The target is [Ribosomal protein bS18]-alanine N-acetyltransferase from Acidobacteriota.

Target sequence: MNLANQRCFKRSESYSRKIFRHLLSHPKTIGYCAITSDNQLVAFIFATFDDDGTGHISTLGVLPEHRRKGLAKKLISHVEQMLVKKNITTVKLEVRVSNSEAQGLYRQLGYTIVQRLKSYYSDGEDGFLMVKSLV

Starting minibinder: IKFTRFDNNPESIIKFLFAMLKFLKELAKSKGLSKKERKAIKEEISILMAIIREYQSGNPDFKPKFEALNIDLDVQ

Modelled complex:
């Protein structure tokens, strides 16, 4: 859990700026939120898509107390279903090479590593580019 | 737990920005955070507050003050 938090906050672009960019780019943005009965946001996902049939999961966050309850899987599923309705055939994401837990989750969901991204993150850590076919 | 699709109208945008502020404040309270991780979360909160102020300046019809929304801004 600590590794996922640490890796997420060391991405090349801050969550806050990335989220705001998505909100302003809404024609080609898909977002989902997980909200408790007392109206607390506990998880979220944002993805974009392009006319070339490619989708990109750019942002995924889950509060630590709500992790390992399948929220990330469900958020990814919602995005993937919407991307299919938009005729998107390929989805990509990046993950830190040290983040074995997230890599395991994505692999279970059908994502595969297709490229190692040298010094992708701002602290110099490499990333993996992972891709899934939706067809 | 309820899953909702993000609705990109101005009312939904401002509500989400404040919900995200509360999300980050809860994240900052997490047990086991390093000093570096806690500082990074505080930086994200500062950036988000600046974004909210800028968005409200451009959309005066959706300009509830932080105090009126009962959101604690004491994270700095």
């Amino acid at each position: 859990m600590n590794l996922a938090n640490q890796r997420c906050f060391k991405r090349s672009e801050s969550y806050s700026r990335k989220i705001f960019r998505h909100l302003l780019s809404h024609p080609k943005t898909i977002g989902y939120c997980a909200i408790t009965s007392d109206n607390q946001l506990v998880a979220f996902i944002f993805a974009t898509f392009d006319d070339d049939g490619t989708g990109h999961i750019s942002t995924l966050g889950v509060l630590p107390e709500h992790r390992r309850k399948g929220l990330a899987k469900k958020l990814i599923s919602h995005v993937e279903q919407m991307l299919v309705k938009k005729n998107i055939t390929t989805v990509k994401l990046e993950v830190r090479v040290s983040n074995s837990e997230a890599q395991g989750l994505y692999r279970q969901l059908g994502y595969t590593i297709v490229q190692r991204l040298k010094s992708y993150y701002s602290d110099g850590e490499d990333g993996f580019l992972m891709v899934k076919s939706l067809v | 737990i309820k899953f909702t699709r993000f609705d990109n109208n101005p009312e939904s945008i401002i509500k989400f920005l404040f919900a995200m502020l509360k999300f980050l404040k809860e994240l900052a309270k997490s047990k086991g955070l390093s000093k570096k991780e806690r500082k990074a979360i505080k930086e994200e909160i500062s950036i988000l507050m600046a974004i909210i102020r800028e968005y409200q300046s451009g959309n005066p019809d959706f300009k509830p003050k932080f105090e009126a929304l009962n959101i604690d801004l004491d994270v700095q």

All structures here were computed, so every effect on binding is a prediction rather than a measurement.

The first trial combined Lys2Glu, Phe23Tyr and Gly32Ser, which, per the model, impaired recognition of the target. Phe23, in the binder's first helix, had rested in a greasy patch around target Leu41, Val42, Phe44 and Leu63. Tyrosine hydrogen-bonded to the backbone of target Val62 but lost Gly61, and its hydroxyl may have been an awkward fit. Glu2 kept the binder strand's backbone bond to target Ile35, while Ser32, in a loop, only grazed target Pro64. The starting design remained the baseline.

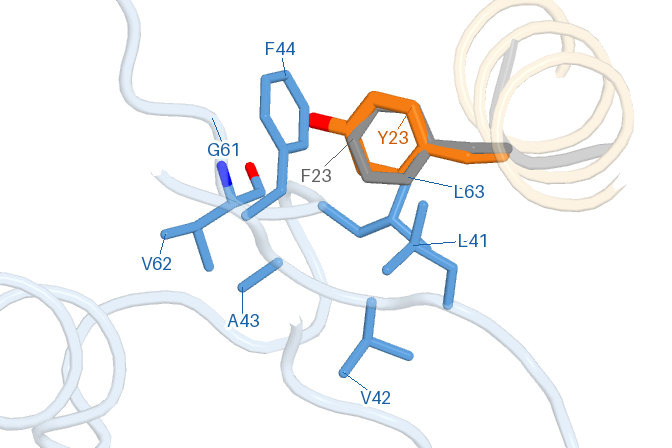
Phe23Tyr near target Leu41, Phe44 and Val62, with the old side chain gray, the new one orange and target residues blue. Only one of the repeated predictions is pictured each time, with dashes for its possible hydrogen bonds; the discussion ignores those that don't recur across predictions.

Asn8Arg was predicted to make a better binder than the baseline. In the loop after the strand, asparagine had hardly reached target His26. Arginine lay against target Pro27 and hydrogen-bonded to the backbones of His26 and Pro27, and the binder shifted. Its long reach and hydrogen-bond donors plausibly suited the carbonyls of this target loop. The mutation was carried forward.

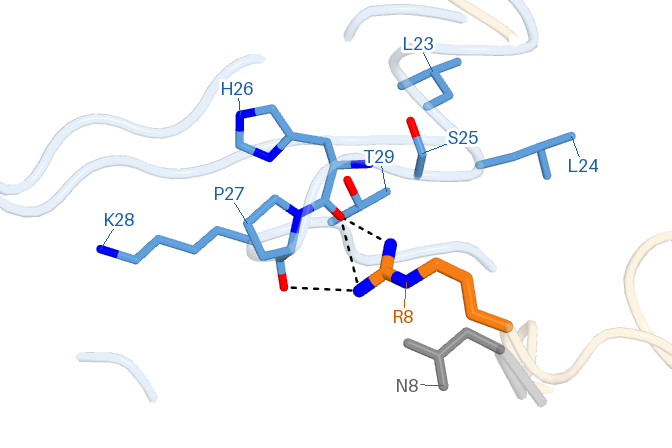
Asn8Arg beside target His26 and Pro27.

Together, Ile1Met, Ala19Leu and Met20Phe seemed to enhance predicted affinity. At the binder's tip, methionine kept isoleucine's contacts with target Ala34, Thr36 and Leu71 and added Ile35 and Val42. In the first helix, Leu19 stayed on target Leu41, and Phe20 added Ile19 to its predecessor's contact with Phe44. The binder moved again. Fuller coverage of hydrophobic surface may explain the gain, though no single mutation could be credited. All three joined the baseline.

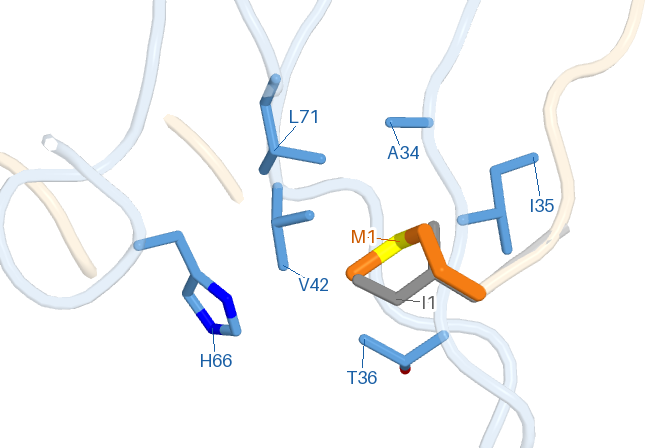
Ile1Met among target Ala34, Ile35, Thr36, Val42 and Leu71.

With Phe3Tyr, Leu19Met, Glu37Arg and Ile47Pro, modelled binding held roughly steady. On the strand, Tyr3 kept phenylalanine's partners, including target Leu71, Leu75 and His78, while Met19 added target Ile35. In the second helix, Arg37 approached the like-charged target Arg96, and Pro47 largely gave up isoleucine's hold on target Ser16 and Arg17. Gains and losses may have cancelled, and none of these mutations was kept.

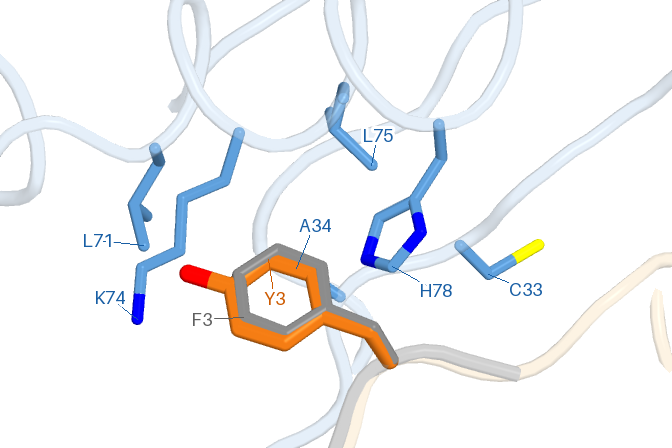
Phe3Tyr against target Leu71, Lys74, Leu75 and His78.

Arg5Lys came out about level with the baseline in the predictions. Both long, positive side chains leaned from the strand onto target Tyr32, which probably made them interchangeable. Arginine stayed.

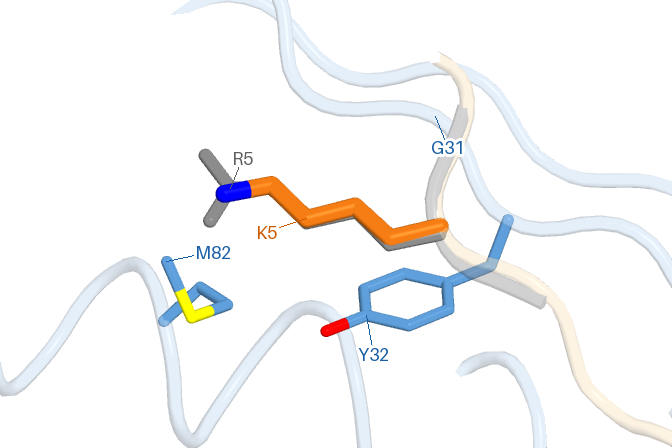
Arg5Lys next to target Tyr32.

According to the model, Arg5Gln, Phe20Tyr and Phe23Pro severely impaired recognition. No reliable placement of the binder emerged, leaving no new contacts to inspect. The old residues had touched target Tyr32, Ile19 and the patch around Phe44. Proline was the natural suspect, since it both removes the aromatic ring and disrupts helical hydrogen bonding, but it was not tested alone. The set was dropped.

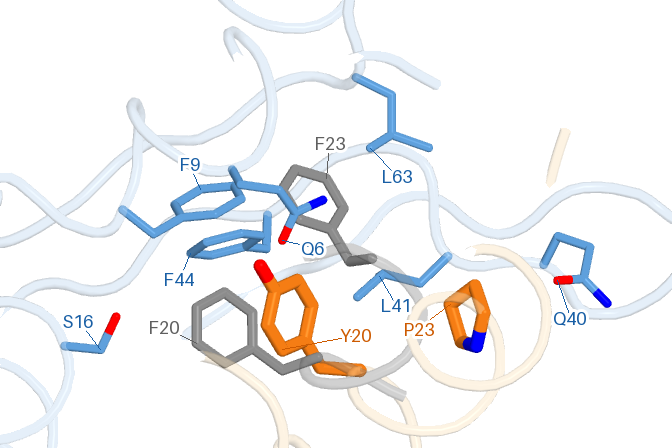
Phe20Tyr and Phe23Pro with target Leu41, Phe44 and Leu63.

Phe6Ile, Glu44Asp, Ile47Glu and Asn59Phe were predicted to yield a better binder. In the second helix, Glu47 turned a nonpolar contact with target Ser16 and Arg17 into a salt bridge to Arg17 and a hydrogen bond to Ser14, a sensible match for this polar site. The shorter Asp44 preserved glutamate's hydrogen bonds to target Tyr15 and Ser16. Just past the strand, Ile6 kept the backbone bond to target Gly31 and traded Leu23 for Tyr32 and Cys33. Loop position 59 made no lasting contact before or after. The salt bridge was an appealing but unproven explanation, and all four entered the baseline.

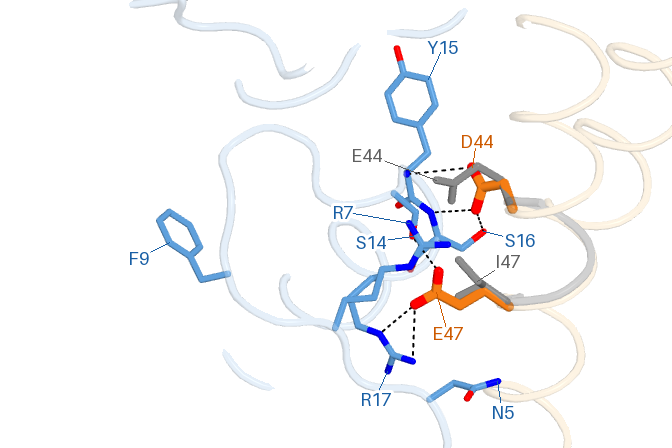
Glu44Asp and Ile47Glu facing target Ser14, Tyr15, Ser16 and Arg17.

Ala40Val seemed to leave predicted affinity intact. Valine gave this previously unengaged second-helix position a contact with target Phe9, perhaps too peripheral to matter. It was not retained.

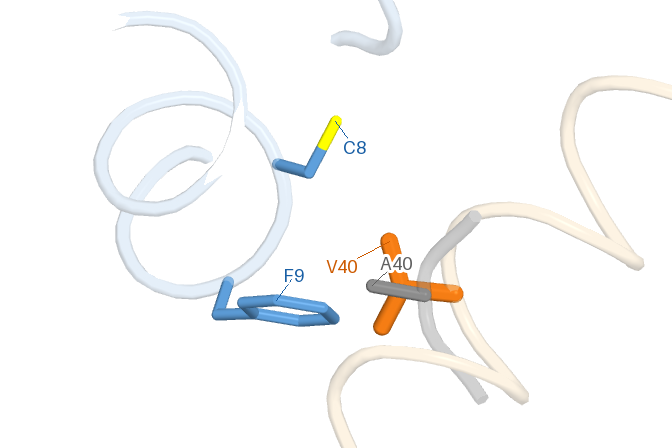
Ala40Val near target Cys8 and Phe9.

With Leu17Trp, Phe23Ala, Glu47Asn and Ile51Phe, modelled binding weakened sharply. Ala23 was too small to cover the hydrophobic patch and merely brushed target Phe9 and Leu41, while neutral Asn47 lost the bonds to target Ser14 and Arg17. Trp17 and Phe51, one on each helix, kept target Phe20 and reached Leu24, but that extra bulk apparently could not compensate. The baseline stood.

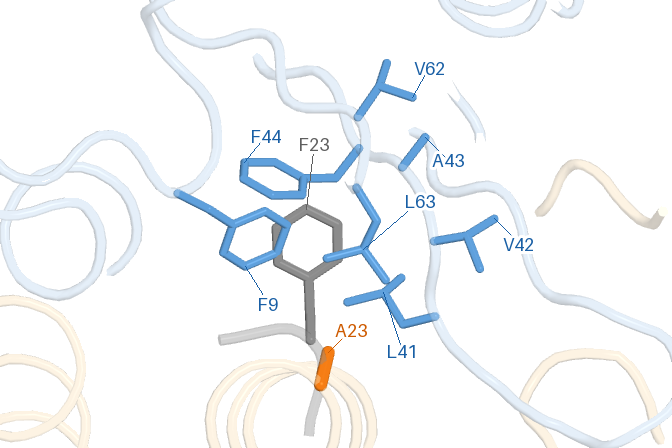
Phe23Ala with target Phe9, Leu41, Phe44 and Leu63.

Arg5Trp, Ile6Tyr, Phe23Met and Glu54Asp fell far behind the baseline in the predictions. Met23 still touched target Leu41, Phe44 and Leu63 but lost Val42, Gly61 and Val62, suggesting that a flexible chain filled the site less well than a ring. Tyr6 kept its backbone bond and target Cys33 but lost Tyr32 and Phe46. Trp5 held target Tyr32 without Met82, and position 54, in the second helix, remained unengaged. Several losses could have contributed, and the set was discarded.

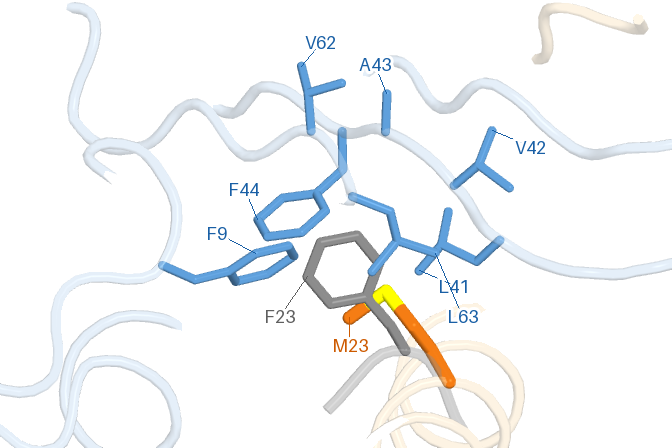
Phe23Met beside target Leu41, Val42, Phe44 and Leu63.

Per the model, Leu48Gln probably left recognition intact. This second-helix residue stayed against target Ser16 and gained a hydrogen bond to it, but binder Asp44 lost one to the same serine. That looked like an even exchange, and leucine remained.

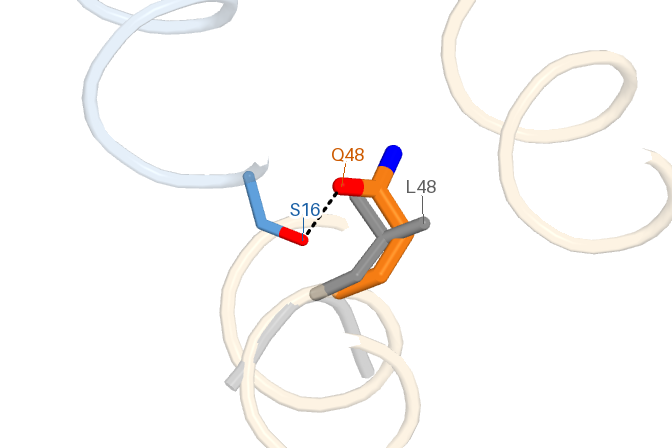
Leu48Gln next to target Ser16.

Lys36Glu was predicted to leave the binder essentially unchanged against the baseline. In the second helix, lysine had no persistent partner and glutamate only skimmed target Cys8, so the charge reversal probably had little to act on. It was not adopted.

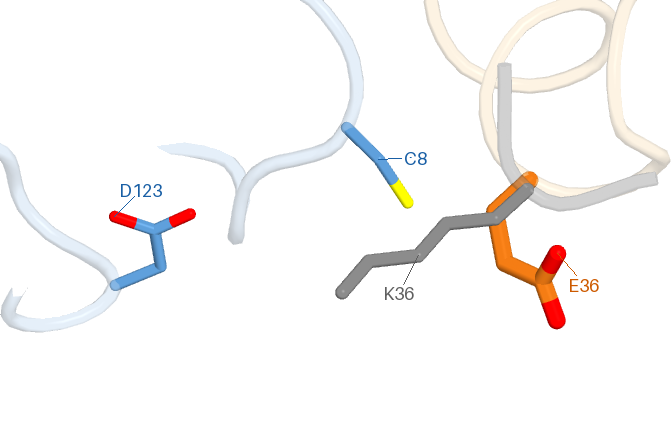
Lys36Glu near target Cys8 and Asp123.

Leu17Arg, Leu24Ile and Leu27Glu, all in the first helix, seemed to diminish predicted affinity. Leu27 had covered target Leu63 and Pro64, and glutamate abandoned them for a salt bridge to target Arg7. Arg17 still touched target Phe20, and Ile24, like leucine, only grazed target Ser16. Binder Tyr55 also lost target Phe20. The new ion pair may not have repaid the lost hydrophobic contact, and the leucines stayed.

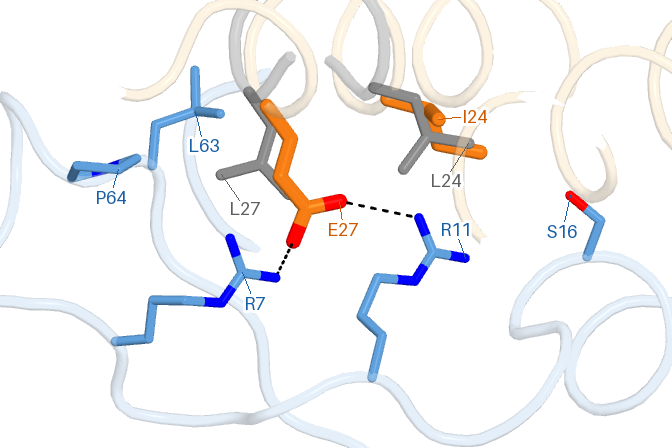
Leu27Glu and Leu24Ile with target Arg7, Ser16, Leu63 and Pro64.

With Lys2Glu, Arg5Lys and Lys63Glu, computed binding held about steady. Glu2 again kept its bond to target Ile35, which relies on the backbone. Lys5 retained target Tyr32, losing Met82 but also arginine's proximity to the like-charged Lys86. Position 63, in the third helix, stayed off the target. The baseline was unchanged, and the result hinted that Lys2Glu had not driven the first trial's loss.

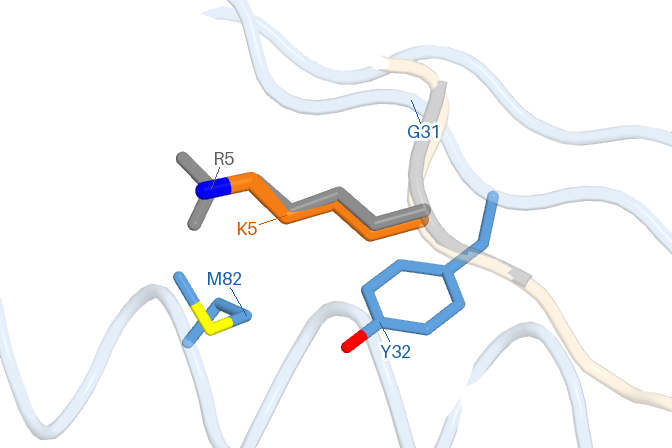
Arg5Lys with target Tyr32 and Met82.

Phe20His finished roughly level with the baseline in the predictions. Histidine kept target Phe44 and gave up Ser16, Ile19 and Leu41, but leaned on and hydrogen-bonded to Tyr15. Binder Asp44 meanwhile lost its bonds to the target backbone. A polar ring apparently could serve here by finding different partners, but phenylalanine was retained.

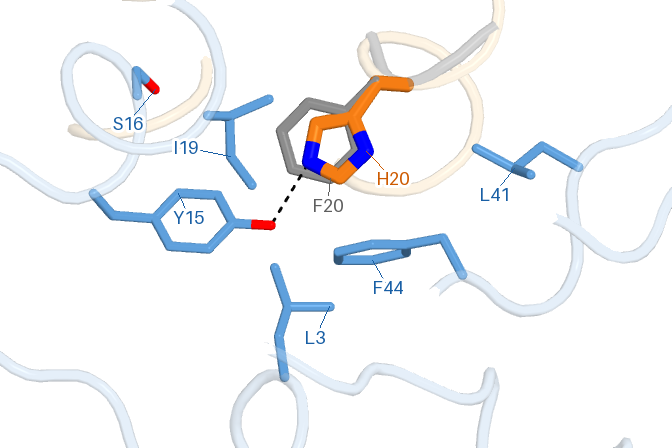
Phe20His among target Tyr15, Ile19, Leu41 and Phe44.

According to the model, Leu17Ala, Ser30Asn, Glu47Asp and Tyr55Trp probably left recognition intact. Asp47 reproduced glutamate's bonds to target Ser14 and Arg17, suggesting that charge mattered more than length. Ala17 still met target Phe20, Trp55 on the second helix matched tyrosine's contacts with target Phe20 and Leu24, and loop residue Asn30 settled more fully on target Pro64. None was carried forward.

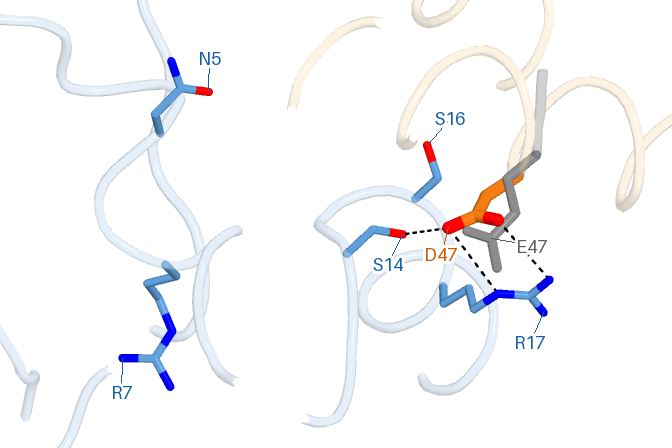
Glu47Asp facing target Ser14 and Arg17.

The best design overall came from the seventh trial and carried Ile1Met, Phe6Ile, Asn8Arg, Ala19Leu, Met20Phe, Glu44Asp, Ile47Glu and Asn59Phe. It was predicted to bind far better than the start, with a confidently modelled interface.

Final minibinder: MKFTRIDRNPESIIKFLFLFLKFLKELAKSKGLSKKERKAIKEDISELMAIIREYQSGFPDFKPKFEALNIDLDVQ

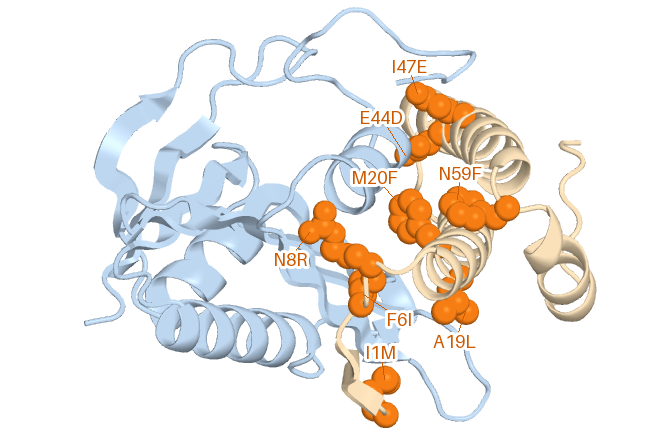
The final complex, with the target pale blue, the binder pale orange and side chains that differ from the start as orange spheres.

For this target, the predictions favored a binder strand pairing with target Gly31, Cys33 and Ile35, flanked by nonpolar side chains at binder positions 1 and 6 and an aromatic ring at 3. Arg8, reaching the backbone around target Pro27, was the only gain isolated to one mutation.

On the first helix, they favored Phe23 over the patch around target Phe44, supported by nonpolar residues at 19 and 27 and a ring at 20. On the second, they favored acids at 44 and 47 facing target Ser14 through Arg17, with Ile51 and an aromatic at 55 against target Phe20.

The main thing to avoid was replacing Phe23: every trial that did so fared worse in the predictions, though always alongside other mutations. Charging position 27 also looked risky, and small peripheral contacts brought no predicted gain.